User: The target is a DUF1707 domain-containing protein from Streptomonospora: MEQPPTPGPRKRVSDAEREETAKHLGDAFAEGRLDLEEFDRRNTAAHEAVFDDELRDLVTDLPAPGEGAATPHRRSPAVEEDVVELFTEMATLRRRGDWAVPRRLRVSSRYGGVRLDMGEATIRHPVVEIELAVHAAGTLLVLPEGATANVDELRTKYANVYSKVAAAPRSDAVHFVVRGETYAGSVRIRYARGRKR

The starting binder is a nanobody: QVQLQESGGGLVQAGGSLRLSCAASGSIDSNYDMTWYRQAPGKQREWVATMTSNGIGVYASSVEGRFTLSRDNAKNTVYLQMNSLKPEDTAVYYCNLFDGDGEYWGQGTQVTVSS

Co-folded model of the target and the binder:
């Protein structure tokens, strides 16, 4: 018999754990336990979660998914490769503030918008790779001033790539390589702003 | 602030038609995507159609050939013409606008298709 969880160091979550929580929230919304606004808010938070307590807090007031099936799926990309995978199905996937940008970021979305604001982020790598797999939703990448971004390997269908940032890498600046596929949703890349336009 | 106003929902018999509107007001980037999603009771939200910033309409397979998007650029309004409606199209329809500054949602409009 497993003991109940004890307070202690927070554990980072996998993409599979985020997806499982998002499915749990989707089921709760489908069952009428959450309205749309509450579902969107919680689903966004689930996809933004980094630590296990963040996911747990989003579903504590909901019945467990399926009686007797409490073990989450584990699909863990190796953290030692400095690769982070983010997934959303319905709500906006959002990162902003002083978050740490990994060397490789894989972003998958089905119907949820993607907004990654790296203007105040911690970036320790000279080259950051972003792989997109986005369906029927828009993607916004906000880069720190001076950064550059290459989009030559990004394939879009029925959508455009609007980049307002310099493309050529510079030895004294972070270079972003954006690749992957998007469908029916434009990709927009711009520098961070201090004010609305 | 951008605000979205949806209209055109209602009750219709199978085989009938409805036209949904999603009007955006406020300060928006002229290069926006506007997307329709729908959600039936007990189901996950699903994508219906997107009018991308270049004016191309793209449709989910379940509605292709029956639903048509159009845009009135002067009014910042996207229309969803829904023809040959089926009971399976019954849902709350939500519009979503995505531009360079943000993502915005309407409150939803109910579409009910009786058999």
């Amino acid at each position: 018999m497993e003991q109940p969880p004890t307070p202690g160091p927070r554990k980072r979550v996998s993409d599979a754990e985020r997806e499982e929580t998002a499915k749990h929230l989707g089921d709760a919304f489908a069952e009428g336990r959450l309205d749309l606004e509450e579902f969107d808010r919680r689903n966004t938070a689930a996809h933004e979660a980094v630590f296990d307590d963040e996911l747990r807090d989003l579903v504590t007031d909901l019945p467990a998914p399926g009686e007797g099936a409490a073990t989450p799926h584990r699909r863990s990309p190796a953290v030692e490769e400095d690769v982070v995978e983010l997934f959303t199905e319905m709500a906006t996937l959002r990162r902003r503030g002083d978050w740490a940008v990994p060397r490789r970021l894989r972003v998958s979305s089905r119907y949820g918008g993607v907004r990654l604001d790296m203007g105040e982020a911690t970036i320790r790598h000279p080259v950051v790779e972003i792989e997109l797999a986005v369906h029927a939703a828009g993607t916004l990448l906000v880069l720190p001033e001076g950064a550059t971004a290459n989009v030559d390997e990004l394939r879009t269908k029925y959508a455009n790539v609007y980049s307002k940032v310099a493309a050529a890498p510079r030895s004294d600046a972070v270079h972003f390589v954006v690749r992957g596929e998007t469908y029916a949703g434009s990709v927009r890349i711009r520098y961070a702003r201090g004010r609305k336009r | 602030q951008v605000q979205l106003q949806e209209s055109g929902g209602g009750l219709v018999q199978a085989g009938g038609s409805l036209r949904l509107s999603c009007a955006a007001s406020g300060s928006i980037d002229s290069n926006y995507d506007m997307t329709w999603y729908r959600q039936a009771p007990g189901k996950q939200r699903e994508w219906v159609a997107t009018m991308t910033s270049n004016g191309i309409g793209v449709y989910a397979s379940s509605v292709e050939g029956r639903f048509t998007l159009s845009r009135d650029n002067a009014k910042n309004t996207v229309y969803l013409q829904m023809n040959s409606l089926k009971p399976e199209d019954t849902a709350v329809y939500y519009c979503n606008l995505f531009d360079g500054d943000g993502e915005y949602w309407g409150q939803g409009t109910q579409v009910t298709v009786s058999s």

Where does it sit?

Advisor: It lies across target strands carrying R115, L140, Y162 and R188, and nearby loops carrying Y111, Y158 and S186. Both its CDR loops and its framework make contact. Numbering runs sequentially along each chain, without an antibody scheme. All structures and binding changes here are computed, reflecting how a model judges each variant's interface, and none is measured.

User: With the starting binder as the current lead, what does G102T in CDR3 do?

Advisor: It brings a large predicted loss. G102 only grazes the target's R115, yet with threonine the model cannot place the binder reliably. The loop may need glycine's small size or backbone freedom.

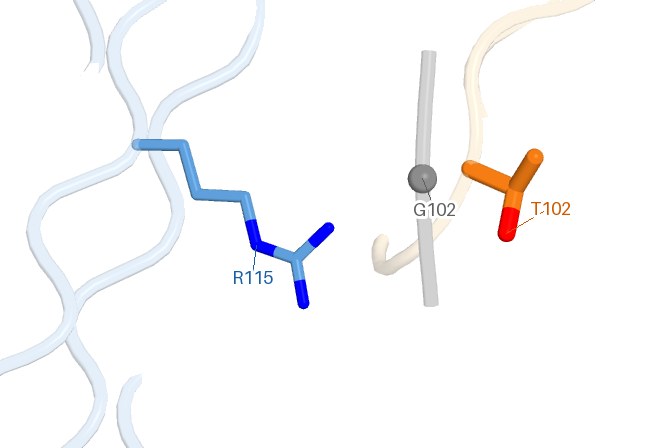
G102T near the target's R115, with the old side chain in gray, the new in orange and target residues in blue. These views use one predicted model apiece and draw its polar contacts as dashes; only those that persist from model to model count as bonds in the text.

User: And F98Y, also in CDR3?

Advisor: Predicted binding is essentially unchanged. Both rings rest against the target's G138, T139 and L140. Tyrosine adds a hydrogen bond to the L140 backbone but loses contact with the target's R115, perhaps an even trade. The lead keeps F98.

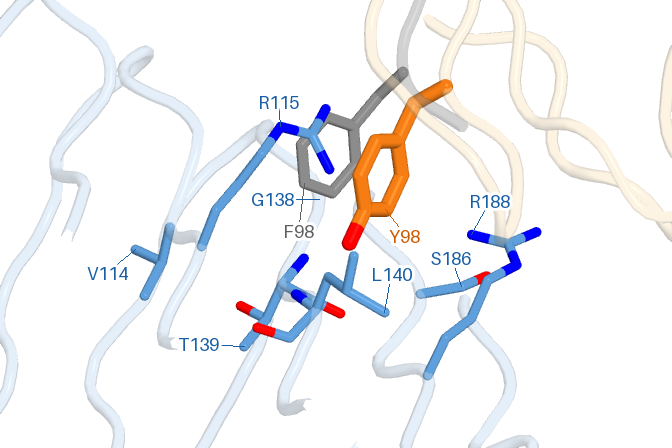
F98Y among the target's R115, G138, T139 and L140.

User: What about Y32N+S53L+V58I, across CDR1 and CDR2?

Advisor: That is a predicted loss. Leucine still touches the target's Y162 but cannot hydrogen-bond to it as serine does. Isoleucine keeps the target's Y158 while losing Y183 and A184, and position 32 stays peripheral. The pose also shifts, costing the binder's D33 a hydrogen bond. No single mutation can be blamed.

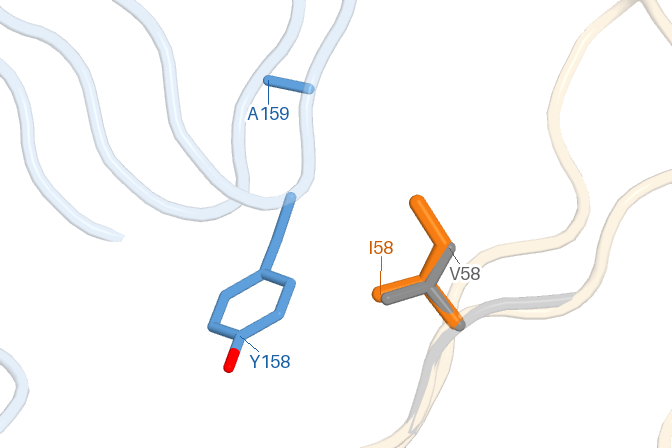
V58I beside the target's Y158 and A159, with the old binder laid onto the new pose.

User: How does D33Y in CDR1 fare?

Advisor: The predicted loss is large. D33 hydrogen-bonds to both the side chain and the backbone of the target's S186, and the tyrosine design has no dependable pose. A bulky ring is probably a poor substitute for a carboxylate here.

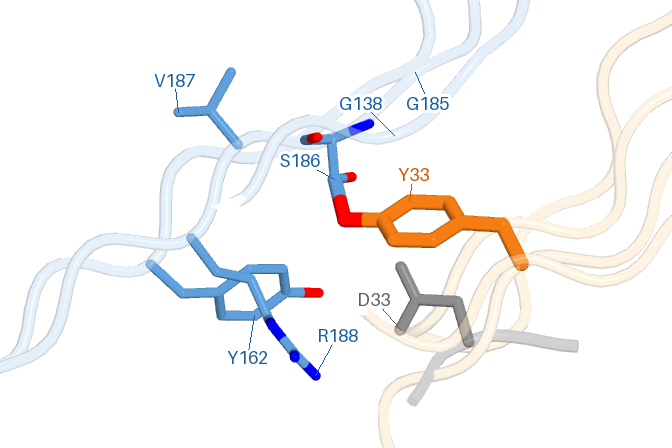
D33Y with the target's Y162, S186 and R188.

User: And its neighbor, Y32I?

Advisor: The model predicts a loss. Y32 merely brushes the target's R188, and isoleucine makes no lasting contact. So small a difference hardly explains the result, though the ring might help shape CDR1.

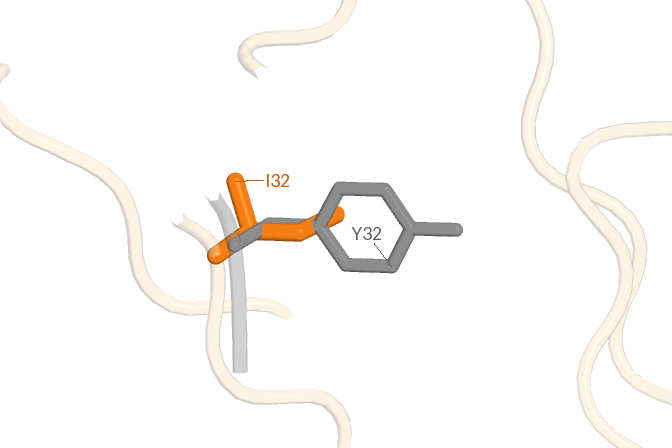
Y32I, with the old binder laid onto the new pose and no target residue close enough to draw.

User: What happens with N31D in the same loop?

Advisor: There is no appreciable predicted change. The hydrogen bond to the target's R188 comes from the binder's backbone, so it survives the swap. Aspartate also touches the target's Y162 but forms no salt bridge. The lead stays as it is.

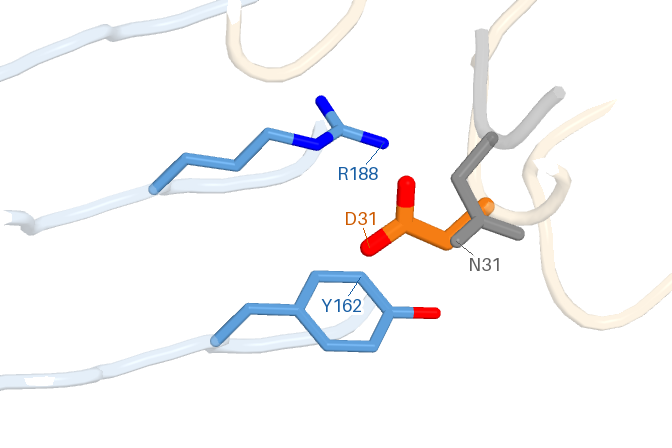
N31D beside the target's Y162 and R188.

User: What does G102W do?

Advisor: It gives a large predicted loss. Glycine's faint contact with the target's R115 gives way to an uncertain pose. Since threonine and tryptophan both do this, the position probably has little tolerance for a side chain.

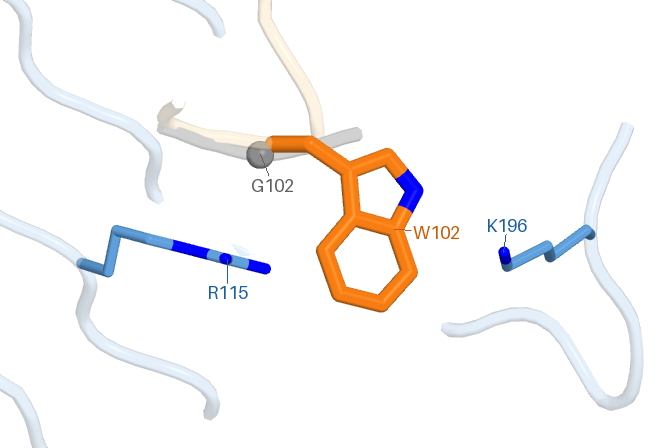
G102W near the target's R115 and K196, with the variant laid onto the earlier pose.

User: And V58D in CDR2?

Advisor: A loss is predicted. Valine nestles against the target's Y158, Y183 and A184, whereas aspartate holds no steady contact. This largely nonpolar patch likely offers a charged group little in return for shedding its water.

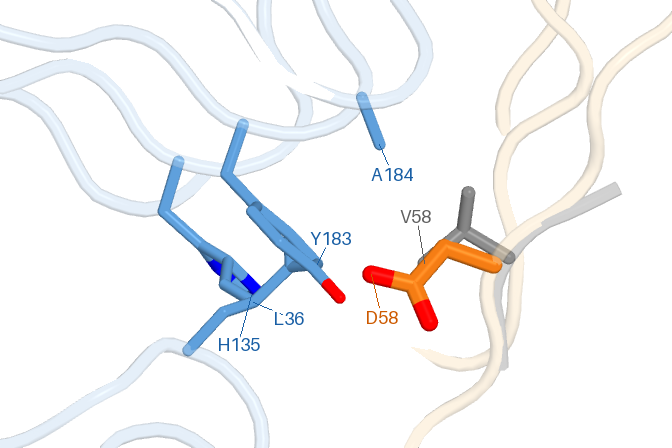
V58D with the target's H135, Y183 and A184, the old binder laid onto the new pose.

User: What about Y32D+T35V in CDR1, together with E103Q in CDR3?

Advisor: Together they cause a large predicted loss. In the lead, Y32 and T35 lightly touch the target's R188 and A136 respectively, and E103 hydrogen-bonds to its T92. The new design has no trustworthy pose, so the three effects cannot be separated.

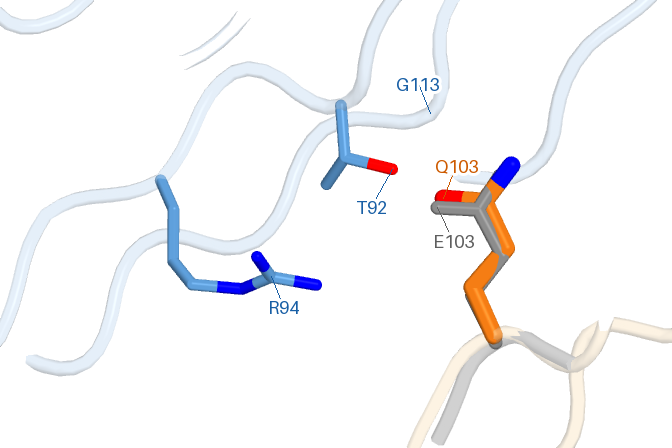
E103Q near the target's T92, R94 and G113, with the variant laid onto the earlier pose.

User: And D33I+V58I+G100F, one in each CDR?

Advisor: This design shows a predicted loss, with no reliable placement. Isoleucine cannot make D33's side-chain hydrogen bonds to the target's S186. Position 58 changes shape at the nonpolar patch, and phenylalanine adds bulk where glycine skims the target's L140, R188, R190 and R193. Any of these could contribute.

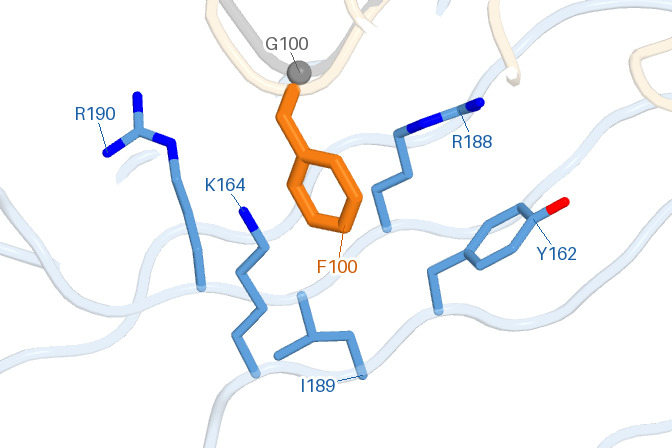
G100F with the target's Y162, K164, R188 and R190.

User: How does D33Q do alone?

Advisor: It comes out as a predicted loss. Glutamine can form hydrogen bonds, but the pose is too uncertain to show any replacing those from D33 to the target's S186. Polarity alone seems insufficient, and the negative charge may matter.

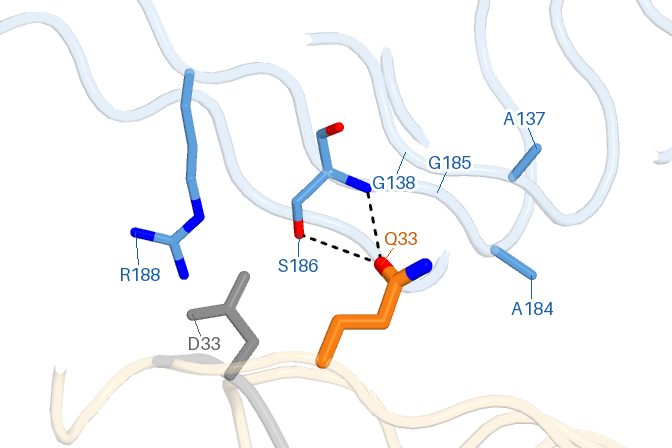
D33Q with the target's A184, S186 and R188.

User: What about D101R in CDR3?

Advisor: It gives a predicted gain and becomes the current lead. D101 forms a salt bridge with the target's R193, while arginine only just reaches that residue, so these contacts do not explain the gain. In the new lead, the binder's G100 backbone hydrogen-bonds to the target's R190, which may reflect the loop settling differently.

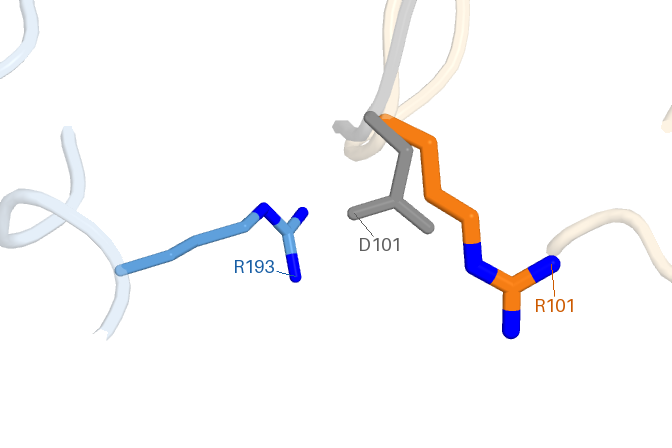
D101R beside the target's R193, with the old binder laid onto the new pose.

User: On that lead, what does N31D+V58W+G100D do?

Advisor: The predicted gain is large, and all three are carried forward. D31 and D100 each form salt bridges with the target's K164 and R188, which N31 and G100 cannot do, and position 100 keeps its backbone bond to the target's R190. Tryptophan lies against the target's Y158 and A159, giving up valine's contacts with Y183 and A184. The pose shifts, and the binder's D33 gains a hydrogen bond to the target's Y162.

Matching acids to a basic patch is a plausible reason. However, N31D alone makes no difference on the starting binder, and the other two mutations are not isolated, so the credit belongs to the set.

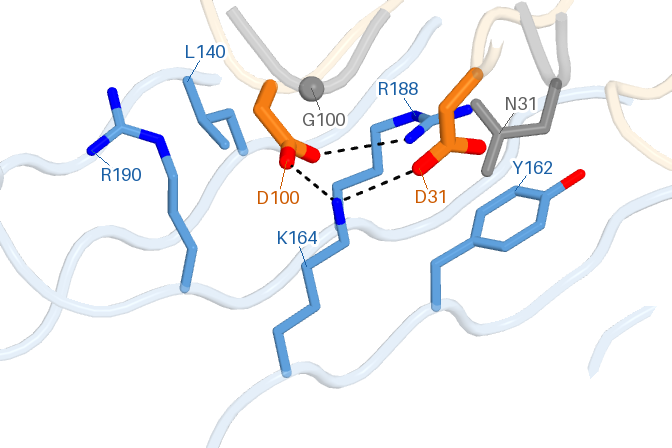
G100D and N31D with the target's Y162, K164, R188 and R190.

User: Next, Y32L+W58F+D100M?

Advisor: A large predicted loss follows. Methionine keeps the backbone bond to the target's R190 and lies along K164 and R188, but cannot form salt bridges with them. The binder's D31 also loses its bridge to K164. Phenylalanine retains the target's Y158 but not A159, and position 32 remains marginal. Lost charge pairing is a likely contributor, though the mutations come together.

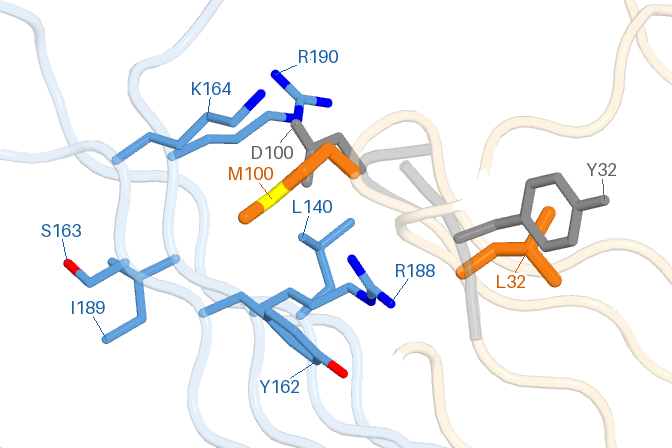
D100M and Y32L with the target's Y162, K164, R188 and R190.

User: And F98P?

Advisor: The model predicts a large loss and finds no convincing pose. In this lead, F98 covers the target's G138, T139, L140, S186 and R188, and its backbone hydrogen-bonds to R188. Proline removes the aromatic surface and constrains the backbone, either of which could unsettle CDR3.

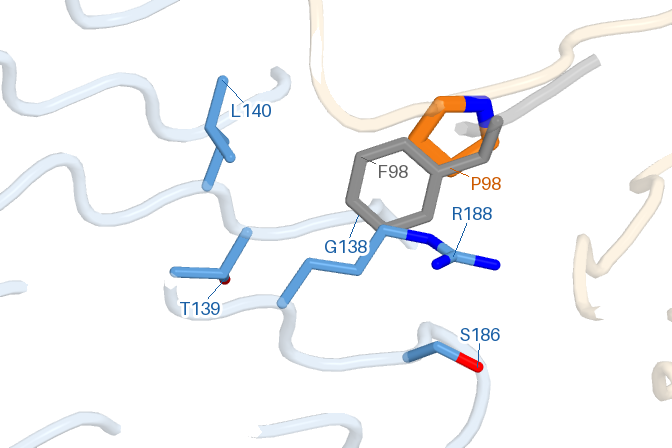
F98P among the target's G138, T139, L140, S186 and R188.

User: What about D31R+F98L+D99E?

Advisor: They add up to a large predicted loss. Arginine gives up D31's salt bridges and puts a positive charge near the target's K164. Leucine loses the target's T139 and S186, along with the backbone bond to R188. Position 99 only brushes R188 with either acid. The pose shifts too, so repulsion and reduced packing are both plausible causes.

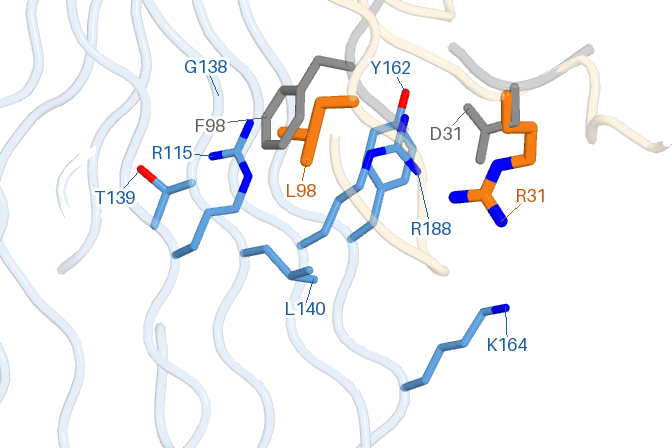
F98L and D31R with the target's G138, L140, Y162, K164 and R188.

User: What does D33E do?

Advisor: It yields a predicted gain and joins the current lead. Glutamate keeps aspartate's hydrogen bonds to the target's Y162 and S186, but not its salt bridge with R188, and the binder's F98 loses contact with the target's L140. The contacts therefore do not account for the gain. The longer side chain may simply reach its partners more comfortably.

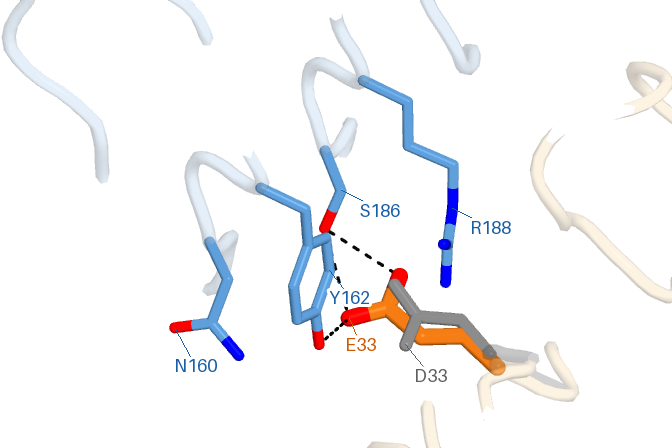
D33E with the target's N160, Y162, S186 and R188.

User: And E103Y in CDR3?

Advisor: The result is a predicted loss, so E103 stays. Glutamate now hydrogen-bonds to the backbone of the target's G138. Tyrosine keeps that bond, adds others to the backbones of V114 and T139, and rests against G113 and G138. Meanwhile the framework's Y37 loses its hydrogen bond to the target's A136. That may offset the additions, but the contacts give no clear explanation.

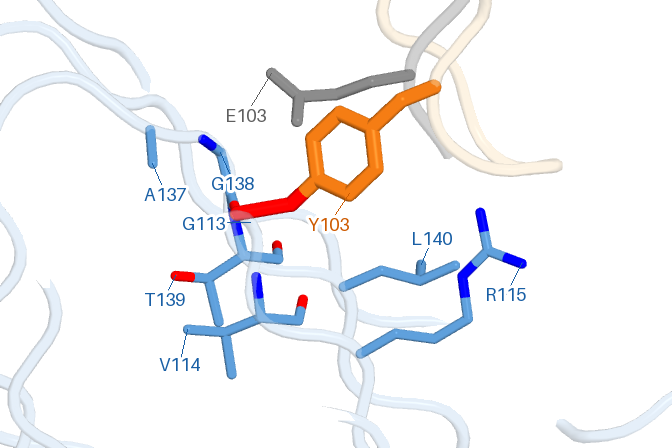
E103Y with the target's G113, V114, G138 and T139.

User: Which design is best overall?

Advisor: The one carrying N31D+D33E+V58W+G100D+D101R, with a large predicted gain over the start and a confidently modelled interface: QVQLQESGGGLVQAGGSLRLSCAASGSIDSDYEMTWYRQAPGKQREWVATMTSNGIGWYASSVEGRFTLSRDNAKNTVYLQMNSLKPEDTAVYYCNLFDDRGEYWGQGTQVTVSS

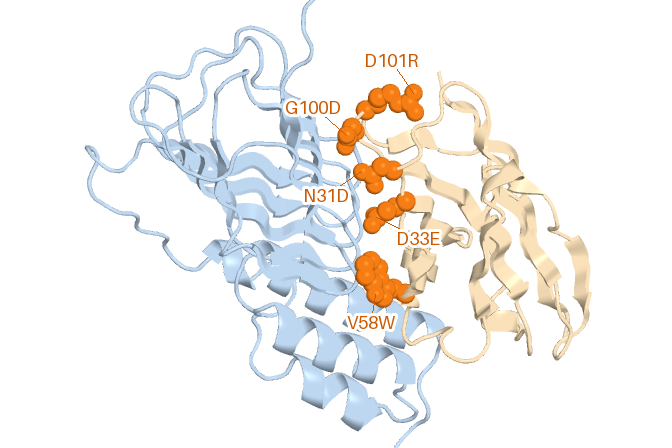
The whole final complex, with the target in pale blue, the binder in pale orange and the side chains that differ from the start as orange spheres.

User: What does this target want from a binder?

Advisor: The predictions favor acids at binder positions 31 and 100, facing the target's K164 and R188, and tryptophan at 58 against its Y158, A159 and N160, although these are supported as a set. Position 33 favors a carboxylate, preferably glutamate, hydrogen-bonding to the target's Y162 and S186. Position 98 suits an aromatic ring over the target's G138 and T139. Arginine is preferred to aspartate at 101, for reasons the contacts leave unclear.

The unchanged framework also contributes, with Y37 bonding to the target's A136, W47 lying against its Y158, Y183 and A184, and K43 pairing with its E19.

The predictions argue against replacing G102, and against tyrosine or glutamine at 33, aspartate at 58, proline at 98, isoleucine at 32 and tyrosine at 103. Removing the acids near the target's K164 also looks unfavorable, though that evidence comes only from combined mutations.